# Mutations in a minibinder against a mycothiol-dependent maleylpyruvate isomerase domain protein

The target was a bacterial mycothiol-dependent maleylpyruvate isomerase metal-binding domain-containing protein.

Target sequence: MQDSITKAELIEKMRAARAEWEALLAQIGPERLSEPGVTGDWSVKDIVAHIGFWERSVLDGLRTGERGLQGEVDEINERVFHANRDRPLDEVLAEEREIYRQLLEAIEALPEDALAAPDRLAWTGGRPVWVLVAGNTYWHYPEHAESIRAWLARK

Starting binder sequence: MGMTIEDFRLMLAADPAFAARHPEMARDFDEVFAENERDPEEAERQFARALRKYHKILKEYFGGF

Co-folded model of the target and the binder:
């Protein structure tokens, strides 16, 4: 039994979940991507900005040793929502795609042992790097995909 | 796609301090892991219920949900 995920397995899971996420977004008419009410007050655009923020925080941790997080998760999420709500759709989508690309690139460059060694990376708060990556990519997209599918089914 | 029962088991094993901070959660997921050896379909239903029950703890742990 394997005690941790390999880098190859992590990347495979990231790519697979990303492809499903992008396929879902492609099914949504562009005029509906800014429609509020997918979950609470959030639109699909707001969800993308939220995902991008958390992906960026992990990327920053990998690159600088600091995530730049301040406050409780719900407070952070609320700030991110209000900071991005009025940003142009194309800008939000393009930014998040670029953050994901850079995160995947950063993971590809990591030494294999860095994924499972939390005490080597103070910014992880004692968590393995792979857990933070998974939780902000291939475990995260399906959470929001569920909300989006439910919203699409409502009319 | 999403988090599998095995993914969650590996996560808890990799961070025992997290499990120790949330003993009720750890016990409920240990029951899911045990059921997964006996009846994987029932284990999946138990897993979904446990994920919903502990959603706030998991959201704070992962930071993004």

All structures and effects on binding described here were predicted by computation, and none was measured in the laboratory.

## Design 1: A13K

Ala13, in the binder's first helix, had no steady contact with the target. The A13K variant was predicted to keep the affinity of the starting sequence, which remained the working design. The lysine reached target Asp3 and formed a salt bridge, perhaps too exposed to water to add much.

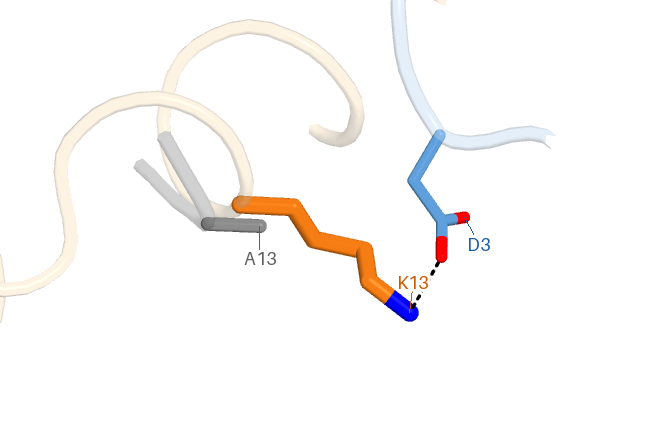
A13K beside target Asp3, with the old side chain in gray, the new one in orange and target residues in blue. Dashes in these pictures mark polar contacts in a single prediction; the discussion ignores those that don't recur across predictions.

## Design 2: A14P

Binder Ala14, at the end of the first helix, rested against target Pro128. A14P was computed to be unfavorable for binding and was dropped. Proline still touched Pro128, and binder Gly63 gained a backbone hydrogen bond to target Arg67, but binder Asp7 and Gly64 lost their hydrogen bonds to target Trp139 and His50, respectively. Lacking an amide hydrogen, proline may have distorted the helix and shifted the interface.

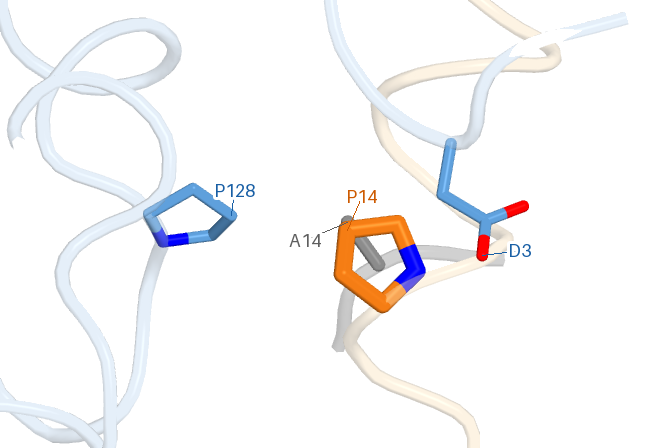
A14P with target Asp3 and Pro128.

## Design 3: H55Y/Y61L

In the binder's fourth helix, His55 only grazed target Glu143, while Tyr61 lay against target Arg127 and Val131 and made a backbone hydrogen bond with Arg127. When H55Y/Y61L was introduced, the modelled complex was weaker, and the pair was discarded. Tyr55 remained marginal, Leu61 scarcely reached either of its partners, and binder Asp7 lost its hydrogen bond to target Trp139. Removing the broad ring at position 61 was the likelier cause, although neither mutation was tested alone.

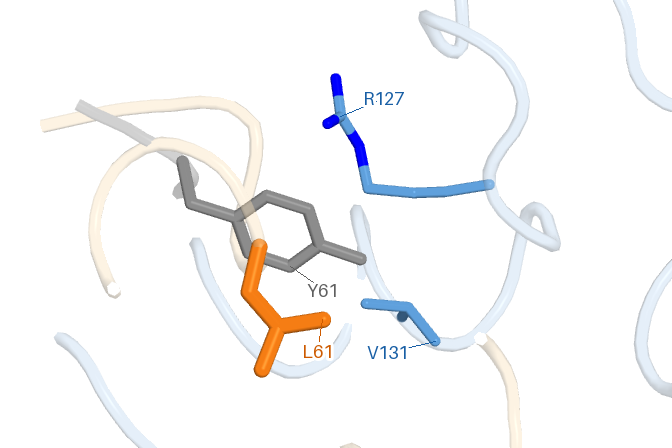
Y61L with target Arg127 and Val131.

## Design 4: E6Q

Glu6, in the binder's first helix, made no lasting contact with the target. E6Q left the design an equally good binder in the prediction and was not retained. Glutamine also stayed out of the interface, which probably explained why the charge mattered little.

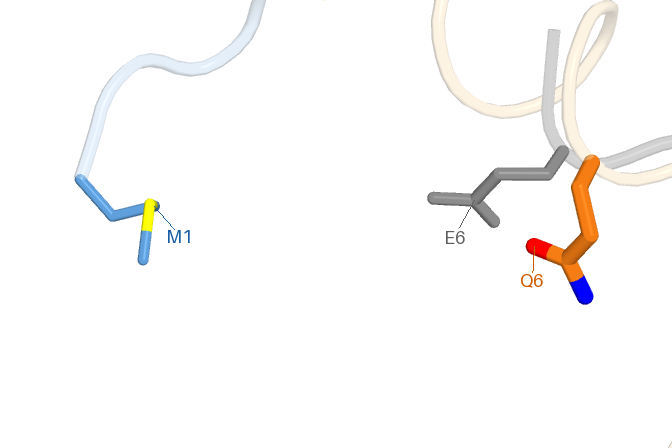
E6Q with target Met1.

## Design 5: M11L/F47N

Binder Met11, in the first helix, sat against target Val131 and Trp139, whereas Phe47, in the fourth, had no steady target contact. The M11L/F47N variant was predicted to bind the target better and became the working design. Leu11 preserved the methionine's contacts, Asn47 stayed clear of the target, and binder Ala14 now met target Trp130. The shorter, less flexible leucine may have seated the helix more snugly on this hydrophobic patch, but an indirect contribution from F47N could not be excluded.

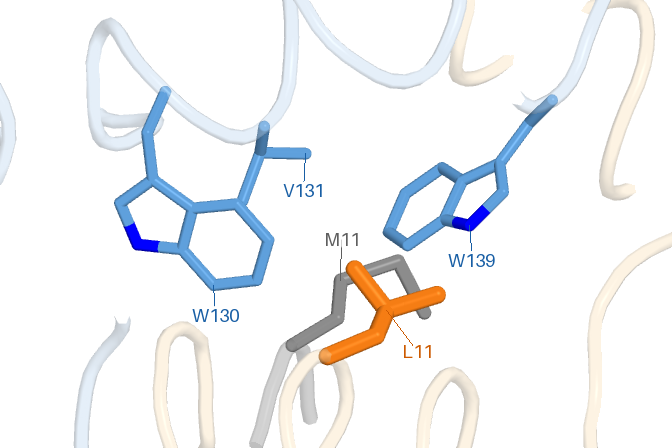
M11L with target Trp130, Val131 and Trp139.

## Design 6: A20S

Ala20 lay in the binder's second helix, out of contact with the target. The A20S variant was expected to match the affinity of the working design, which was left unchanged. Serine likewise found no partner, and new packing between binder His55 and target Glu143 brought no evident benefit.

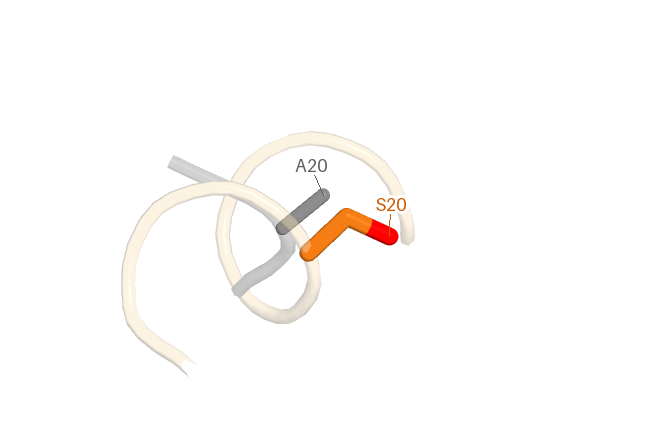
A20S, with no target residue near enough to be drawn.

## Design 7: M1W/G64H

These mutations lay in the binder's terminal loops, where Met1 brushed target Pro142 and the Gly64 backbone hydrogen-bonded to target His50 and His140. M1W/G64H was unfavorable for predicted binding and was set aside. Trp1 made a backbone hydrogen bond to target Glu143, while His64 pressed against target Trp54, Gly135 and His140, hydrogen-bonding to His140 and the Gly135 backbone. However, the original Gly64 backbone bonds disappeared, binder Phe65 left His140, and a hydrogen bond from binder His55 to Glu143 was lost. A side chain at position 64 may have displaced the tail, though M1W could have shared the cost.

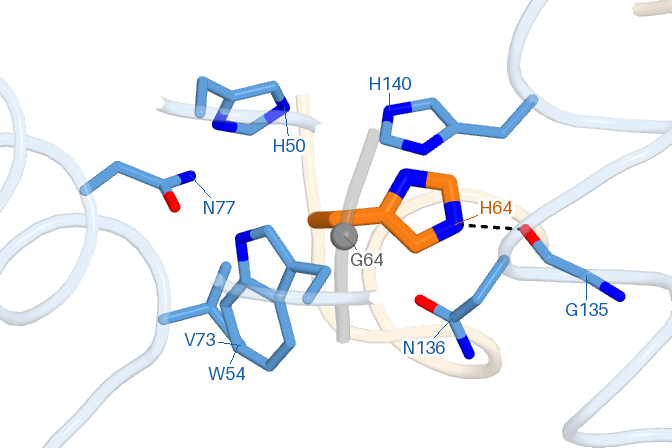
G64H among target His50, Trp54, Val73, Asn77, Gly135, Asn136 and His140.

## Design 8: D7N/L10G

In the binder's first helix, Asp7 formed a salt bridge with target Lys13 and both touched and hydrogen-bonded to target Trp139. One turn along, Leu10 contacted target Asp3, Ser4 and Trp130. With D7N/L10G introduced, the computed complex was much weaker, and the pair was rejected. Asn7 maintained the interactions with Trp139 but, being neutral, lost the salt bridge, and Gly10 hardly reached Trp130. The missing charge, the lost packing and glycine's poor helix propensity could all have contributed.

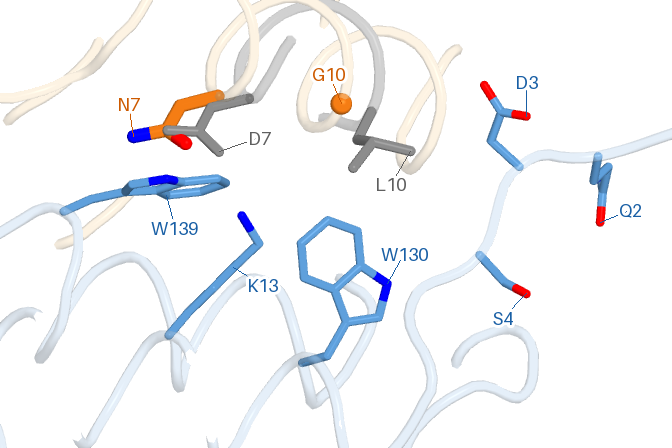
D7N/L10G with target Gln2, Asp3, Ser4, Lys13, Trp130 and Trp139.

## Design 9: D7Y/F62G

Binder Asp7 linked target Lys13 and Trp139, and Phe62, in the fourth helix, covered target Val131, Gly135 and Trp139. D7Y/F62G left the design a far weaker binder by prediction and was not kept. The variant could not be placed reliably on the target, so its contacts were unknown. Replacing a small anion with a bulky ring while deleting a hydrophobic side chain plausibly disrupted both helices' hold around Trp139, but the two effects could not be separated.

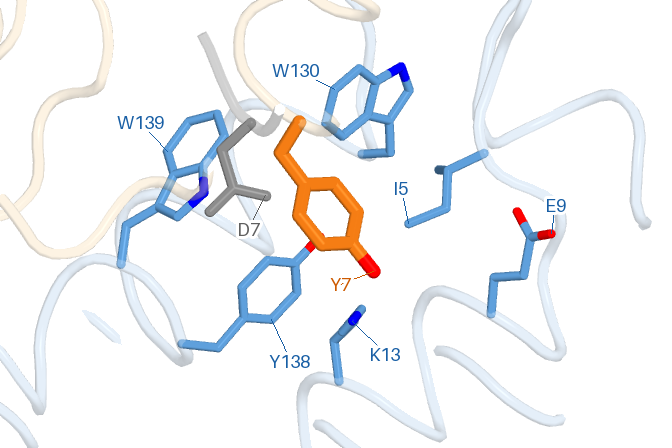
D7Y with target Ile5, Glu9, Lys13, Trp130, Tyr138 and Trp139.

## Design 10: L10Q/H55F

Binder Leu10 lay against target Asp3, Ser4 and Trp130, and binder His55 hydrogen-bonded to target Glu143. The L10Q/H55F variant probably bound about equally well, according to the prediction, and was not adopted. Gln10 retained only the contact with Trp130, and Phe55 merely skimmed Glu143. Unless the mutations offset each other, the His55 bond was dispensable, and a polar side chain long enough to reach Trp130 sufficed at position 10.

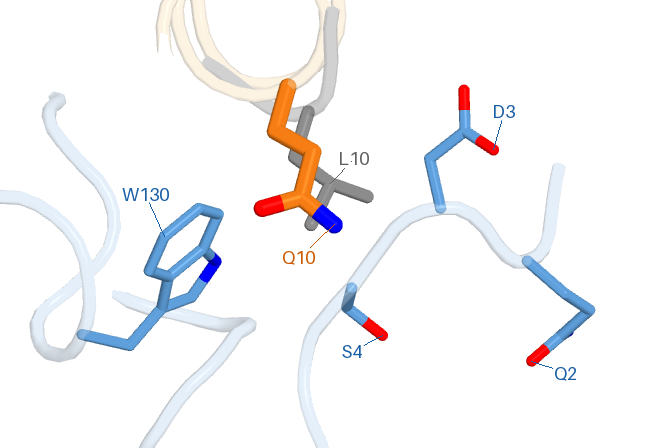
L10Q with target Gln2, Asp3, Ser4 and Trp130.

## Design 11: D7T

Here binder Asp7, the partner of target Lys13 and Trp139, was mutated alone. The D7T variant was predicted to lose much of its affinity and was discarded. Threonine still touched Trp139 but made neither the hydrogen bond nor the salt bridge, and binder Leu10 lost contact with target Asp3. This isolated the importance of Asp7. Because asparagine, tyrosine and threonine all lacked its negative charge, loss of the pairing with Lys13 offered a common explanation for all three results.

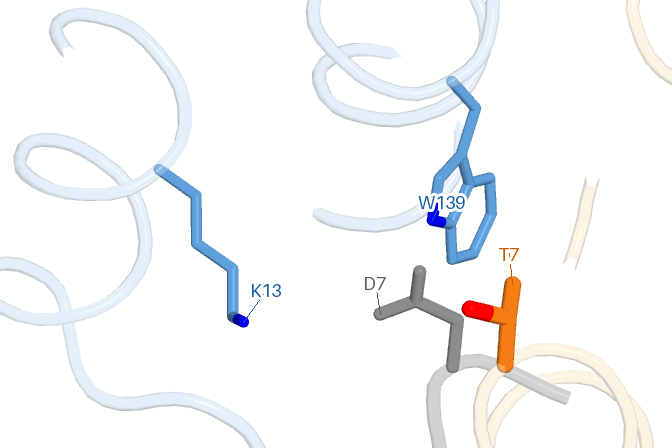
D7T with target Lys13 and Trp139.

## Design 12: D15K

Binder Asp15, in the loop after the first helix, made only glancing contact with target Arg127. D15K was modelled as unfavorable for binding and was not carried forward. The lysine formed a salt bridge with target Asp119 and a hydrogen bond to the backbone of target Gly126. Meanwhile, binder Ala14 left target Trp130, and binder Gly64 lost its bonds to target His50 and His140. The new peripheral interactions may have drawn the binder out of a better position, and a positive charge near Arg127 may also have been costly.

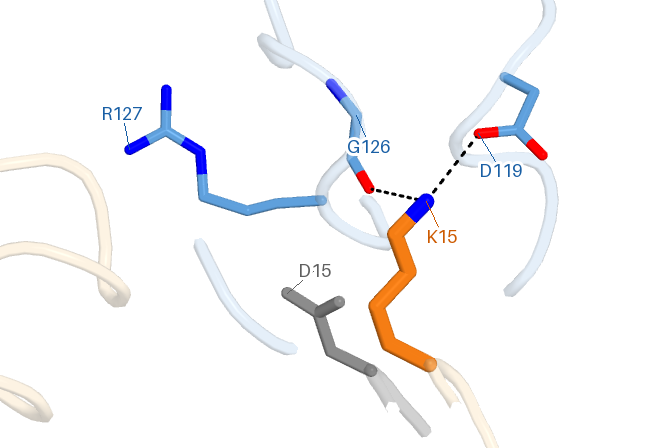
D15K with target Asp119, Gly126 and Arg127.

## Design 13: H55F/K59Q

On the binder's fourth helix, His55 hydrogen-bonded to target Glu143, while Lys59 leaned on target Val73 and paired with target Asp74. When H55F/K59Q was introduced, the predicted complex was about as tight as before, so the working design stood. Phe55 had little contact with Glu143, and Gln59 kept the packing against Val73 without the salt bridge. Binder Lys56 paired with Asp74 instead, which may have compensated.

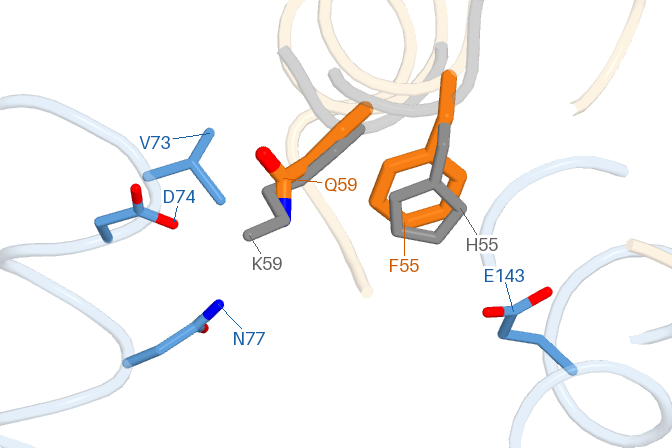
H55F/K59Q with target Val73, Asp74, Asn77 and Glu143.

## Design 14: G63M

Gly63, in the binder's C-terminal loop, made a backbone hydrogen bond to target Trp54. G63M left the design a comparable binder in the model and was not retained. Methionine lay against Trp54 in place of that bond, while binder Gly64 lost its bond to target His50 and binder Phe65 left target Glu143. The added hydrophobic contact seemed roughly to balance these losses.

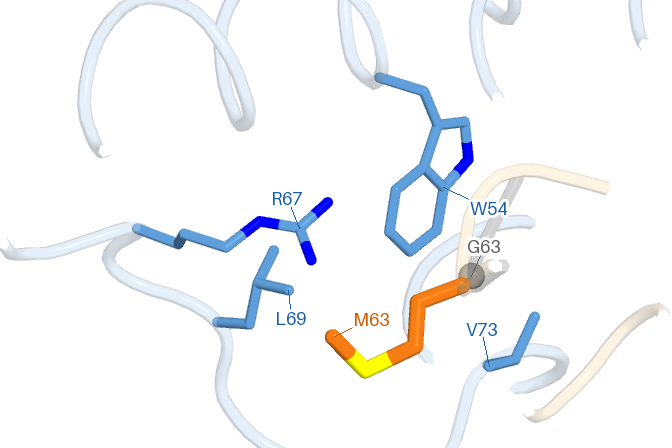
G63M with target Trp54, Arg67, Leu69 and Val73.

## Design 15: F62L

Binder Phe62, at the end of the fourth helix, contacted target Val131, Gly135 and Trp139. The F62L variant was predicted to bind better and became the working design, with M11L/F47N retained. Leucine gave up Val131, stayed against Gly135 and Trp139, and made a backbone hydrogen bond to target Asn136, as Phe62 had in the starting complex. Binder Gly2 also gained a hydrogen bond between its backbone and that of Trp139. A smaller hydrophobic side chain may have let the backbones approach more closely while still filling the space that glycine would have left empty.

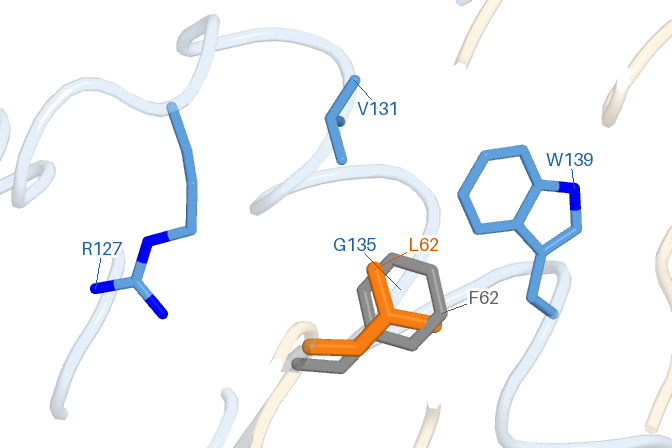
F62L with target Arg127, Val131, Gly135 and Trp139.

## Design 16: R9A/K59R

Binder Arg9, in the first helix, touched target Met1 and hydrogen-bonded to the backbone of target Gln2. Binder Lys59 engaged target Val73 and Asp74. The R9A/K59R variant was expected to lose affinity and was dropped. Ala9 no longer held the target's N-terminus, and Arg59 kept the Asp74 salt bridge but not the Val73 contact, which glutamine had preserved. Either loss could have accounted for the decline.

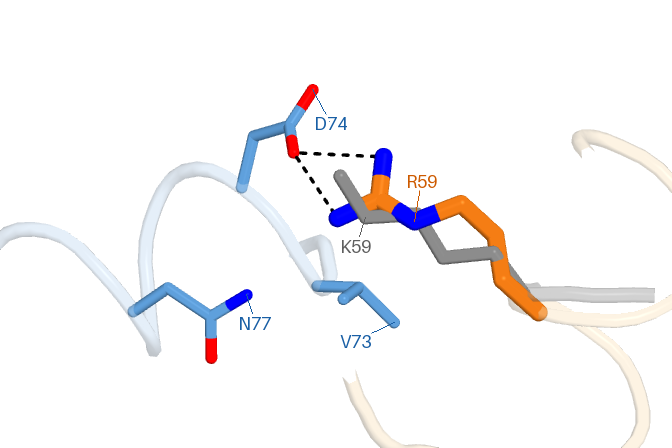
K59R with target Val73, Asp74 and Asn77.

## Design 17: A13K

Binder Ala13 still had no steady target contact in the working design, which now carried M11L/F47N/F62L. A13K was computed to be neutral for binding and was not kept. Lysine touched target Asp3, this time without a salt bridge. In both backgrounds, reaching this peripheral residue appeared to add little.

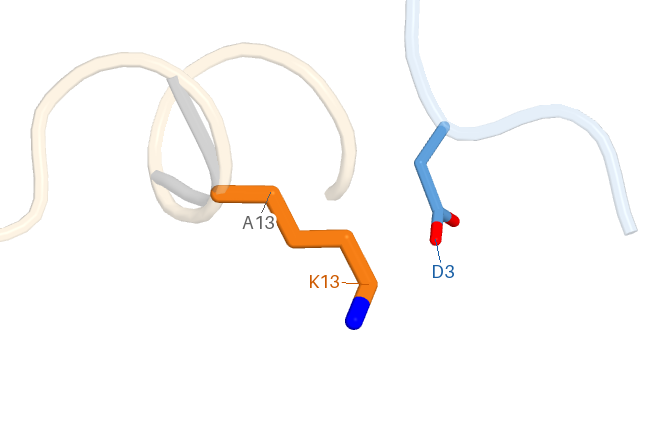
A13K beside target Asp3 in the M11L/F47N/F62L background.

## The final design

The best design overall was M11L/F47N/F62L. It was predicted to bind far better than the starting sequence, with a confidently modelled interface.

Final binder sequence: MGMTIEDFRLLLAADPAFAARHPEMARDFDEVFAENERDPEEAERQNARALRKYHKILKEYLGGF

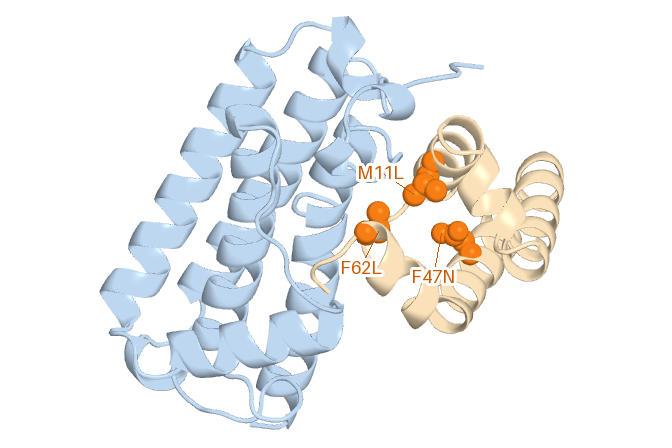
The whole final complex, with the target in pale blue, the binder in pale orange and side chains that differ from the start as orange spheres.

## What the predictions favored against this target

The predictions favored a binder whose first and fourth helices converged on target Trp130, Val131, Gly135 and Trp139. The clearest requirement was aspartate at binder position 7, pairing with target Lys13 and hydrogen-bonding to Trp139. Leucine was preferred to phenylalanine at position 62, and leucine at 11 was favored in combination with Asn47. Paired mutations gave more tentative support for tyrosine at 61 against target Arg127 and Val131, a side chain at 10 long enough to reach Trp130, arginine at 9 for the target's N-terminus, packing from 59 against target Val73, and glycine at 64 near target His50 and His140.

Binder positions 6, 13, 20, 55 and 63 tolerated at least one substitution without a predicted gain. The changes to avoid were removal of the charge at 7, proline at 14, lysine at 15 and, less certainly, glycine at 10 or 62. Added peripheral salt bridges did not improve predicted binding, whereas both gains came in designs that placed a compact hydrophobic side chain in the central patch.